The target is a MarR family transcriptional regulator from Bacillales.

Target sequence: MSKNEEYKNGELTMDQHTAMKMSTGYLLSRAGRIIHEKFEKAIEPMGIRARHFGLLINLRSYGFLSQSEAAQKMSIDKSTIVAIVDDLEKWHLVERKRNAKDRRLYDLTLTEEGIKKLHDVINFVEESEWLKALNKEENEQLNKLLSRLLFGPNGLLSNP

Starting minibinder sequence: GLTPAEIRRRIRALQARLRATRRAKRALEARVRREQARNNRQVDNADQLSPEARSRMRARILDQSVRNQEALFVLTDEIWRVMYLISLLALQ

Predicted complex (target, then binder):
């Protein structure tokens, strides 16, 4: 197909590169959904939900977050973040401290028990059957590609 | 193999499915926003509840959040699947 025909026939310019990008989008969407479903089921005996684990990961990454910051990073609403924080505080995995400058705000941090729980879940997930389809080197390569896609130059999330 | 007319017909059918699935996703998103607004009011008034009632309310809110996320994932997955199928037919 000539370059002129490719541009003139927009719908008909679904060349191999465009089809590959659609395949990538479909594969990522399906893999993400199935991994999430398997993760949620797999961690159920550990006494927390995937949403709880998501907050633990964010707190580990950022050190501390306000509730509103955590909700924003997790793309969840106020009622959901409140429910998550209340459960985690009840289980002594997270501490809630009033912000020194604004008493209406809370800063959230991991406890020692929260860090241990996070590590226990991570170790469990590393032994998951779905990750065993790829060897260690392949998993590392996939992580590098996905990180570049999301966070690299011209990445999907490069403009915070 | 499929004739050009058959390919065009299948693409048009998939495009119609894509539009319908996108409408369904937007409708679900609107319903989720209304549900979240209701849940926010319940959370704001939670001090009036017993500890047991608060625990049940929070469990319900978390269960709703998970079910809503799964439903949105299914619709998003279908959108991508349909776009992928269209791209394959366009290569014919």
């Amino acid at each position: 197909m000539s370059k002129n025909e490719e541009y003139k026939n927009g719908e008909l310019t679904m060349d191999q590169h465009t089809a590959m990008k659609m395949s990538t989008g479909y594969l990522l969407s399906r893999a993400g959904r199935i991994i999430h479903e398997k993760f949620e089921k797999a961690i159920e005996p550990m006494g927390i939900r995937a949403r709880h684990f998501g907050l633990l990961i964010n707190l580990r990454s950022y050190g501390f977050l306000s509730q509103s910051e955590a909700a924003q990073k997790m793309s969840i609403d106020k009622s959901t973040i409140v429910a998550i924080v209340d459960d985690l505080e009840k289980w002594h995995l997270v501490e809630r401290k009033r912000n020194a400058k604004d008493r209406r705000l809370y800063d959230l941090t991991l406890t020692e028990e929260g860090i241990k729980k996070l590590h226990d879940v991570i170790n469990f997930v590393e032994e998951s059957e779905w990750l065993k389809a790829l060897n260690k080197e392949e998993n590392e390569q996939l992580n590098k590609l996905l990180s570049r896609l999301l966070f690299g130059p011209n990445g999907l999330l490069s403009n915070p | 193999g499929l004739t050009p007319a058959e390919i065009r017909r299948r693409i048009r059918a998939l495009q119609a499915r894509l539009r319908a699935t996108r409408r369904a996703k937007r409708a679900l998103e609107a319903r989720v926003r209304r549900e979240q607004a209701r849940n926010n009011r319940q959370v704001d008034n939670a001090d009036q509840l017993s500890p047991e009632a608060r625990s049940r309310m929070r469990a319900r809110i978390l269960d709703q959040s998970v079910r809503n996320q799964e439903a949105l994932f299914v619709l998003t997955d279908e959108i991508w699947r349909v776009m992928y199928l269209i791209s394959l037919l366009a290569l014919q």

Every structure and binding outcome here is a computed prediction, not a measurement.

## Round 1

What does Gln36Arg/Tyr84Trp do to the starting binder?

Prediction: Computed binding goes down. Binder Arg36 replaces a hydrogen bond to target Asp77 with a salt bridge, and Trp84 adds target Met22 to the tyrosine's contacts with Ser23 and Tyr26. Binder Ala90, however, loses target Met14. These contacts do not clearly explain the decline, and the starting sequence remains the working design.

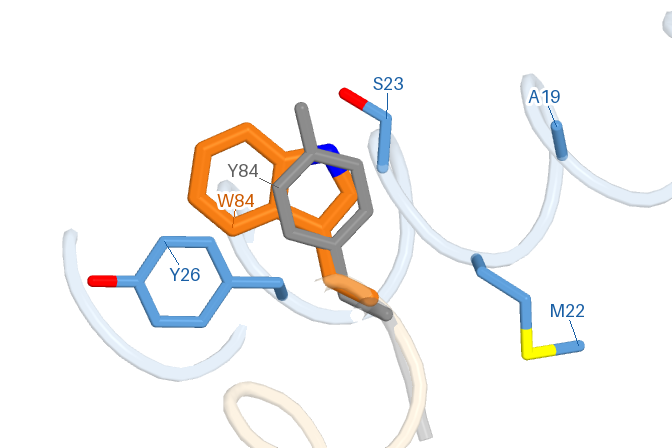
Tyr84Trp near target Met22, Ser23 and Tyr26, with the old side chain gray, the new one orange and target residues blue. Throughout, dashed lines are the polar contacts of just the one model drawn; the text follows the consensus of the predictions, so the two can differ.

## Round 2

How does the binder fare with Trp80Ile/Tyr84Trp?

Prediction: The modelled interface deteriorates sharply, and the pair is dropped. Binder Trp80 ordinarily lies against target Met22, Gly25, Tyr26 and Ser29, but this variant cannot be placed reliably. Isoleucine may cover that patch poorly, although its effect cannot be separated from that of Trp84.

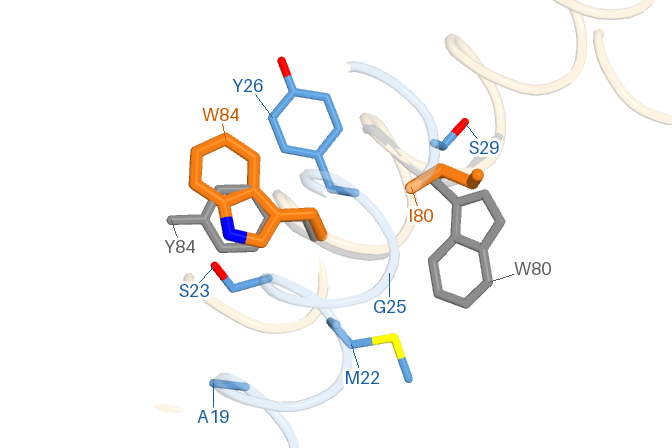
Trp80Ile/Tyr84Trp overlaid on the earlier design's pose, near target Met22, Tyr26 and Ser29.

## Round 3

What follows from Trp80Gly/Leu91Gly in the binder?

Prediction: Predicted affinity falls, so neither mutation stays. Gly80 only grazes target Tyr26, while Gly91 gives up the leucine's contacts with target Gln16 and Ala19. Other losses include the salt bridge from binder Arg58 to target Asp86. Glycine removes packing surface and tends to loosen helices, and either effect could contribute.

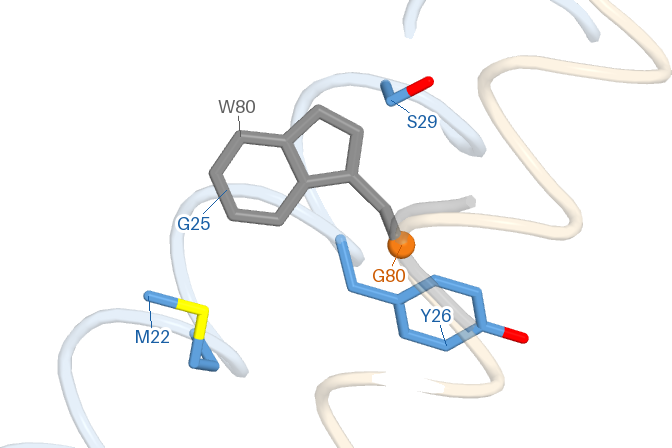
Trp80Gly beside target Met22, Gly25, Tyr26 and Ser29.

## Round 4

How does Arg81Tyr affect the binder?

Prediction: Computed binding holds steady, and Arg81 stays. Both side chains rest against target Tyr26, suggesting that this contact needs no positive charge.

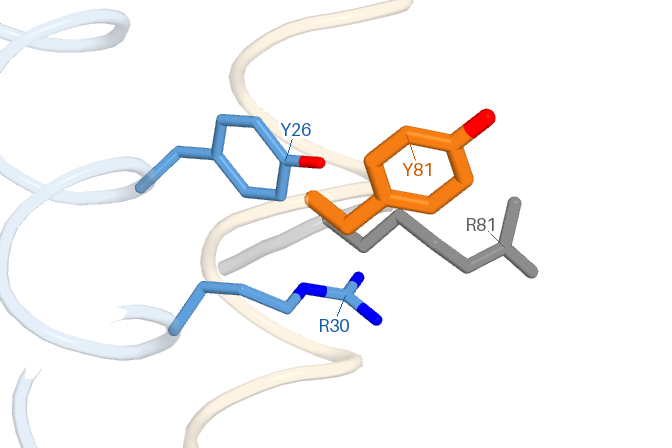
Arg81Tyr near target Tyr26 and Arg30.

## Round 5

What happens when the binder carries Asp63Val/Phe73Ile?

Prediction: The pair is strongly disfavored by the calculation and is discarded. No dependable bound arrangement emerges. In the working design, Asp63 forms a salt bridge with target Arg49, and Phe73 leans on target Arg33 and His36. Losing the charge, the aromatic ring or both may be responsible.

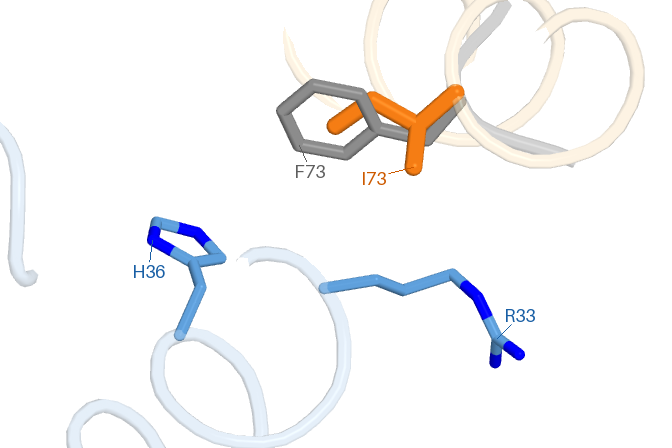
Phe73Ile beside target Arg33 and His36.

## Round 6

Does Val43Met/Arg81Tyr change the binder's standing?

Prediction: Predicted affinity is about the same, and neither mutation is kept. Met43 meets target Ser79 and Val82 just as valine does, while Tyr81 retains target Tyr26. The longer methionine finds no new partner.

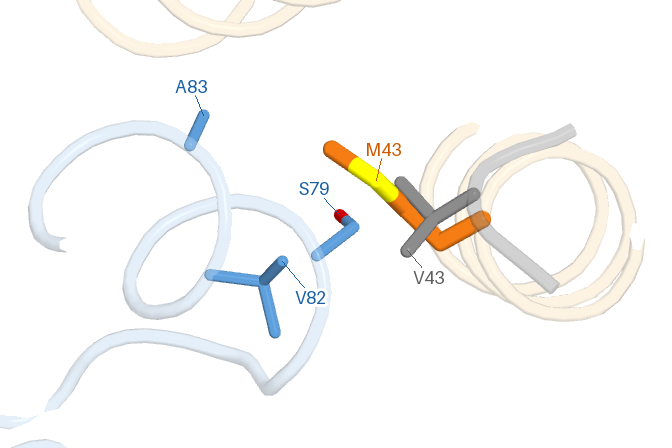
Val43Met near target Ser79, Val82 and Ala83.

## Round 7

How does a binder with Gln36Ser/Phe73His compare?

Prediction: The calculation shows no clear preference, so the working design stands. Ser36 preserves the hydrogen bond to target Asp77. His73 loses target His36 but still touches Arg33 and hydrogen-bonds to the Ser29 backbone, perhaps an even trade. Binder Glu70 also comes near the similarly charged target Glu37.

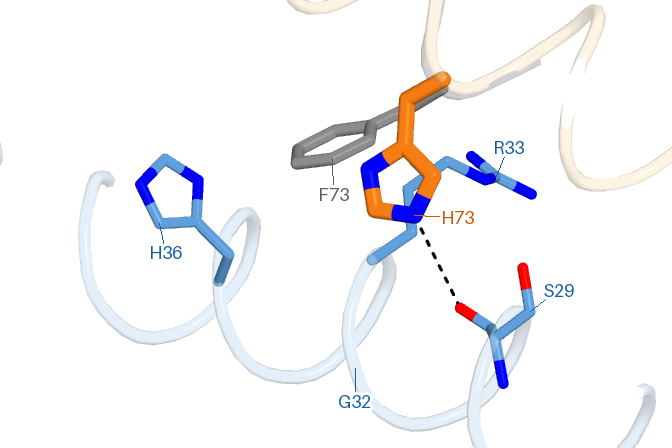
Phe73His among target Ser29, Gly32, Arg33 and His36.

## Round 8

What is the effect of Asn40Glu on the binder?

Prediction: Computed binding stays level, and the mutation is set aside. Binder Glu40 keeps contact with target Lys78, loses the asparagine's hydrogen bond to the Ser79 backbone and brings negative charge near target Asp77. The contacts do not explain why these apparent drawbacks cost so little.

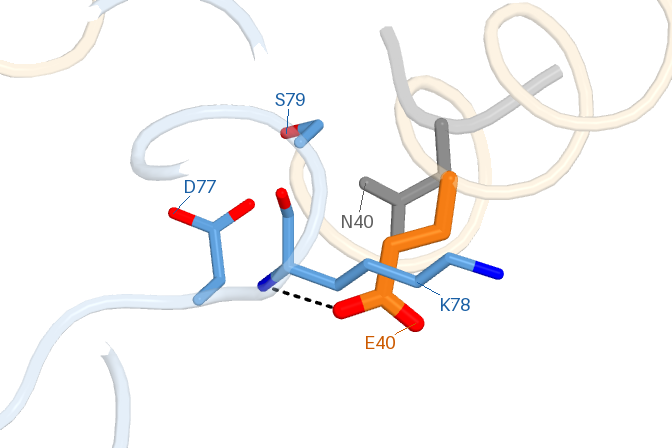
Asn40Glu beside target Asp77, Lys78 and Ser79.

## Round 9

Where does Gln36Leu/Asp77Thr leave the binder?

Prediction: Predicted affinity falls steeply, and the variant, which has no trustworthy placement, is dropped. Leucine cannot reproduce the hydrogen bond from binder Gln36 to target Asp77. The binder's own Asp77 normally engages target Arg30 through a salt bridge and a hydrogen bond to its backbone, and threonine lacks the charge. Either loss could matter.

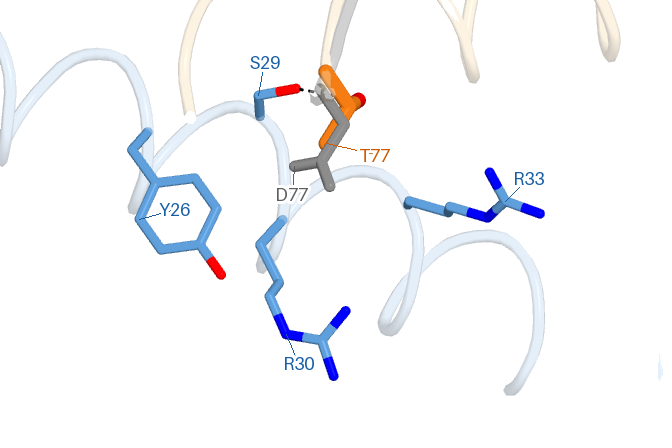
Binder Asp77Thr near target Tyr26, Ser29, Arg30 and Arg33.

## Round 10

How does the binder respond to Asn40Arg?

Prediction: The modelled interface is no better or worse, so Asn40 remains. Arginine touches target Lys78 but loses the hydrogen bond to Ser79. Elsewhere, binder Val74 gains target Arg33 and binder Ala90 loses target Met14. With either charge tolerated, position 40 appears permissive.

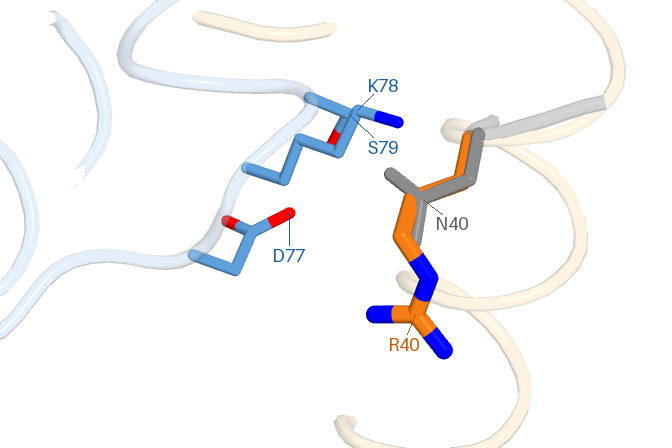
Asn40Arg beside target Asp77, Lys78 and Ser79.

## Round 11

What comes of Asp44Glu/Ile61Asp in the binder?

Prediction: Computed binding goes down sharply, and the pair is rejected. The bound geometry becomes uncertain. Glu44 retains the charge that Asp44 uses to pair with target Lys78, whereas Asp61 puts a charge where isoleucine sits against target Ser79. Burying that charge is a plausible penalty, but neither mutation is tested alone.

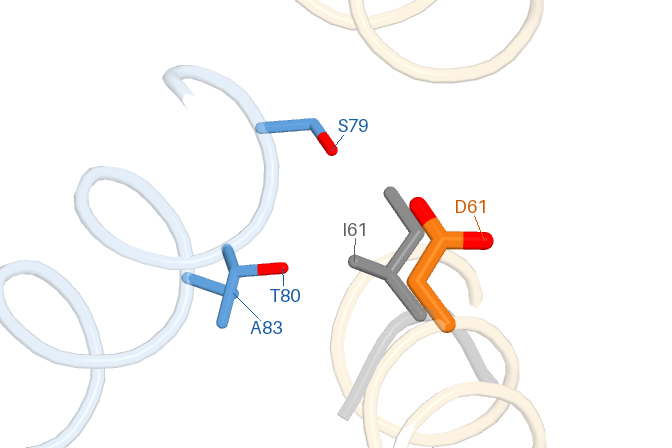
Ile61Asp overlaid on the earlier design's pose, near target Ser79, Thr80 and Ala83.

## Round 12

What does Gln36Asn/Ser55Asp mean for the binder?

Prediction: Predicted affinity is essentially unchanged, and the pair is not retained. The shorter Asn36 touches target Asp77 without the former hydrogen bond. Asp55 turns a glancing contact with target Lys90 into a salt bridge. The changes may offset each other, or both may matter little.

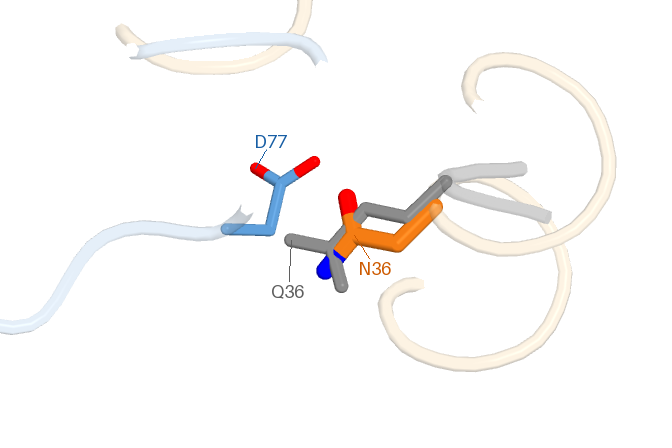
Gln36Asn next to target Asp77.

## Round 13

How does the binder fare with Val66Asp/Ala90Tyr?

Prediction: The modelled interface improves, and this variant becomes the working design. Val66 scarcely reaches target Arg49 and Arg51, whereas Asp66 forms salt bridges with them, despite the nearby target Glu40. Tyr90 keeps the alanine's contact with target Met14 and extends to Leu12. Binder Glu70 also pairs with target Arg33, and the backbone of binder Leu62 hydrogen-bonds to target Arg49. Charge matching and broader packing may both help.

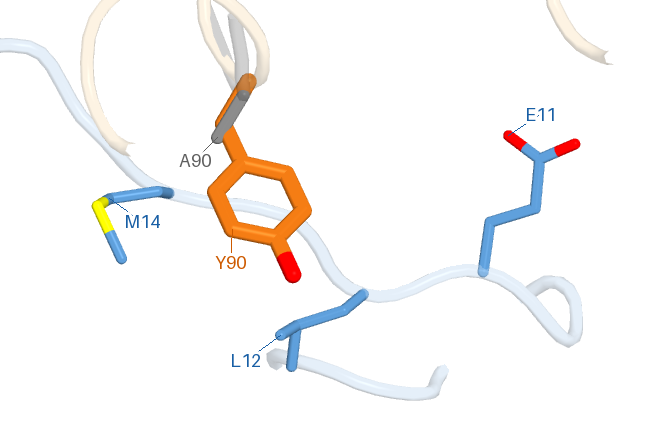
Ala90Tyr near target Glu11, Leu12 and Met14.

## Round 14

What does Phe73Trp do to this working design?

Prediction: Predicted affinity rises, and Trp73 is carried forward. It preserves the contacts with target Arg33 and His36, adds Gly32 and hydrogen-bonds to the Ser29 backbone. Tryptophan probably suits this stretch of target helix because it combines a broad ring with a hydrogen-bond donor. Phenylalanine lacks the donor, and histidine offers less surface.

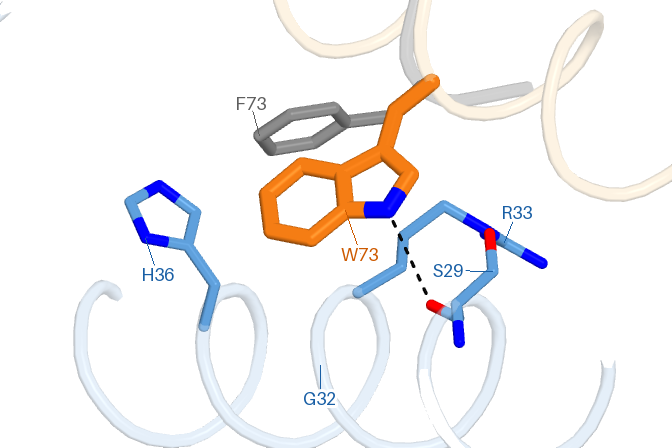
Phe73Trp among target Ser29, Gly32, Arg33 and His36.

## Round 15

How does Leu91Ala affect the binder?

Prediction: Computed binding is much the same, and Leu91 stays. Alanine retains target Asp15 and Gln16 but loses Ala19, while binder Met83 loses target Met22. A bulky side chain seems dispensable at this end of the helix.

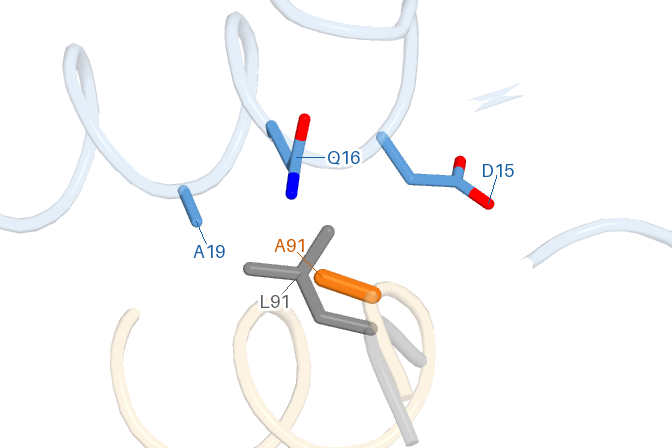
Leu91Ala near target Asp15, Gln16 and Ala19.

## Round 16

What happens with Val43Glu/Asp77Glu in the binder?

Prediction: The pair is favored by the calculation and joins the working design. Binder Asp77, by now salt-bridged to target Arg33, gives way to a glutamate that pairs with both Arg30 and Arg33 and touches Tyr26, though hydrogen bonds to Ser29 and the Arg30 backbone disappear. Glu43 keeps target Val82 but releases Ser79. Among other shifts, binder Asn40 gains a hydrogen bond to target Ser79, and binder Trp73 loses its bond to target Ser29. The longer reach of Glu77 may explain the gain, but Glu43 could share the credit.

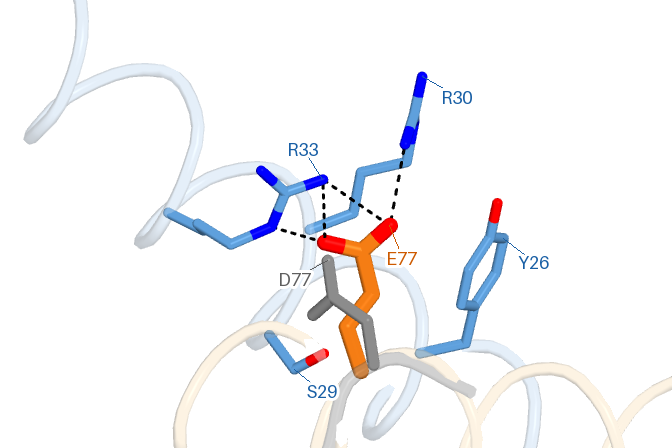
Binder Asp77Glu near target Tyr26, Ser29, Arg30 and Arg33.

## Round 17

How does a binder with Glu70Arg/Tyr84Phe compare?

Prediction: Predicted affinity holds level, leaving the working design unchanged. Arg70 switches the salt bridge from target Arg33 to Glu37, and binder Trp73 regains its hydrogen bond to target Ser29. Phe84 keeps target Met22, Ser23 and Tyr26, suggesting that the tyrosine hydroxyl contributes little.

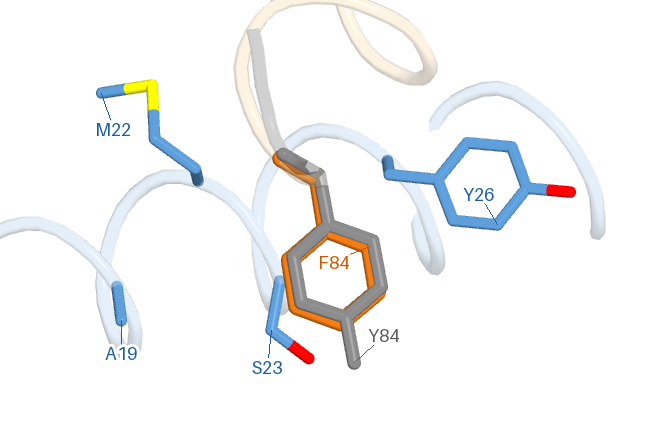
Tyr84Phe beside target Met22, Ser23 and Tyr26.

## What the predictions favor

The best design carries Val43Glu/Val66Asp/Phe73Trp/Asp77Glu/Ala90Tyr. Its computed binding is far better than that of the starting binder, and its interface is modelled with confidence.

Final sequence: GLTPAEIRRRIRALQARLRATRRAKRALEARVRREQARNNRQEDNADQLSPEARSRMRARILDQSDRNQEALWVLTEEIWRVMYLISLLYLQ

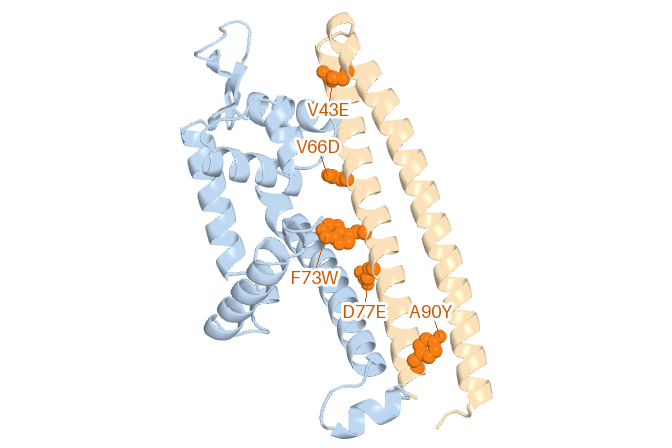
The final complex, with the target pale blue, the binder pale orange and mutated side chains as orange spheres.

The predictions favor aromatic and acidic residues along the binder's second helix. Trp73 covers target Gly32, Arg33 and His36, while Trp80 and a tyrosine or phenylalanine at 84 cover the patch around target Met22 and Tyr26. Binder Asp63 and Asp66 complement the target's Arg49 and Arg51 region, and Glu77 meets target Arg30 and Arg33. The model also retains a hydrophobic Ile61 against target Ser79, with binder Asp44 and Arg58 pairing with target Lys78 and Asp86, respectively. Only Trp73 shows a predicted gain on its own, as the other adopted mutations arrive in pairs.

Binder positions 40, 43, 81 and 91 tolerate some variety. The calculation argues against shrinking Trp80, putting an acid at 61, removing the acids at 63 or 77, or giving up the ring at 73, though each of these cautions rests on paired mutations.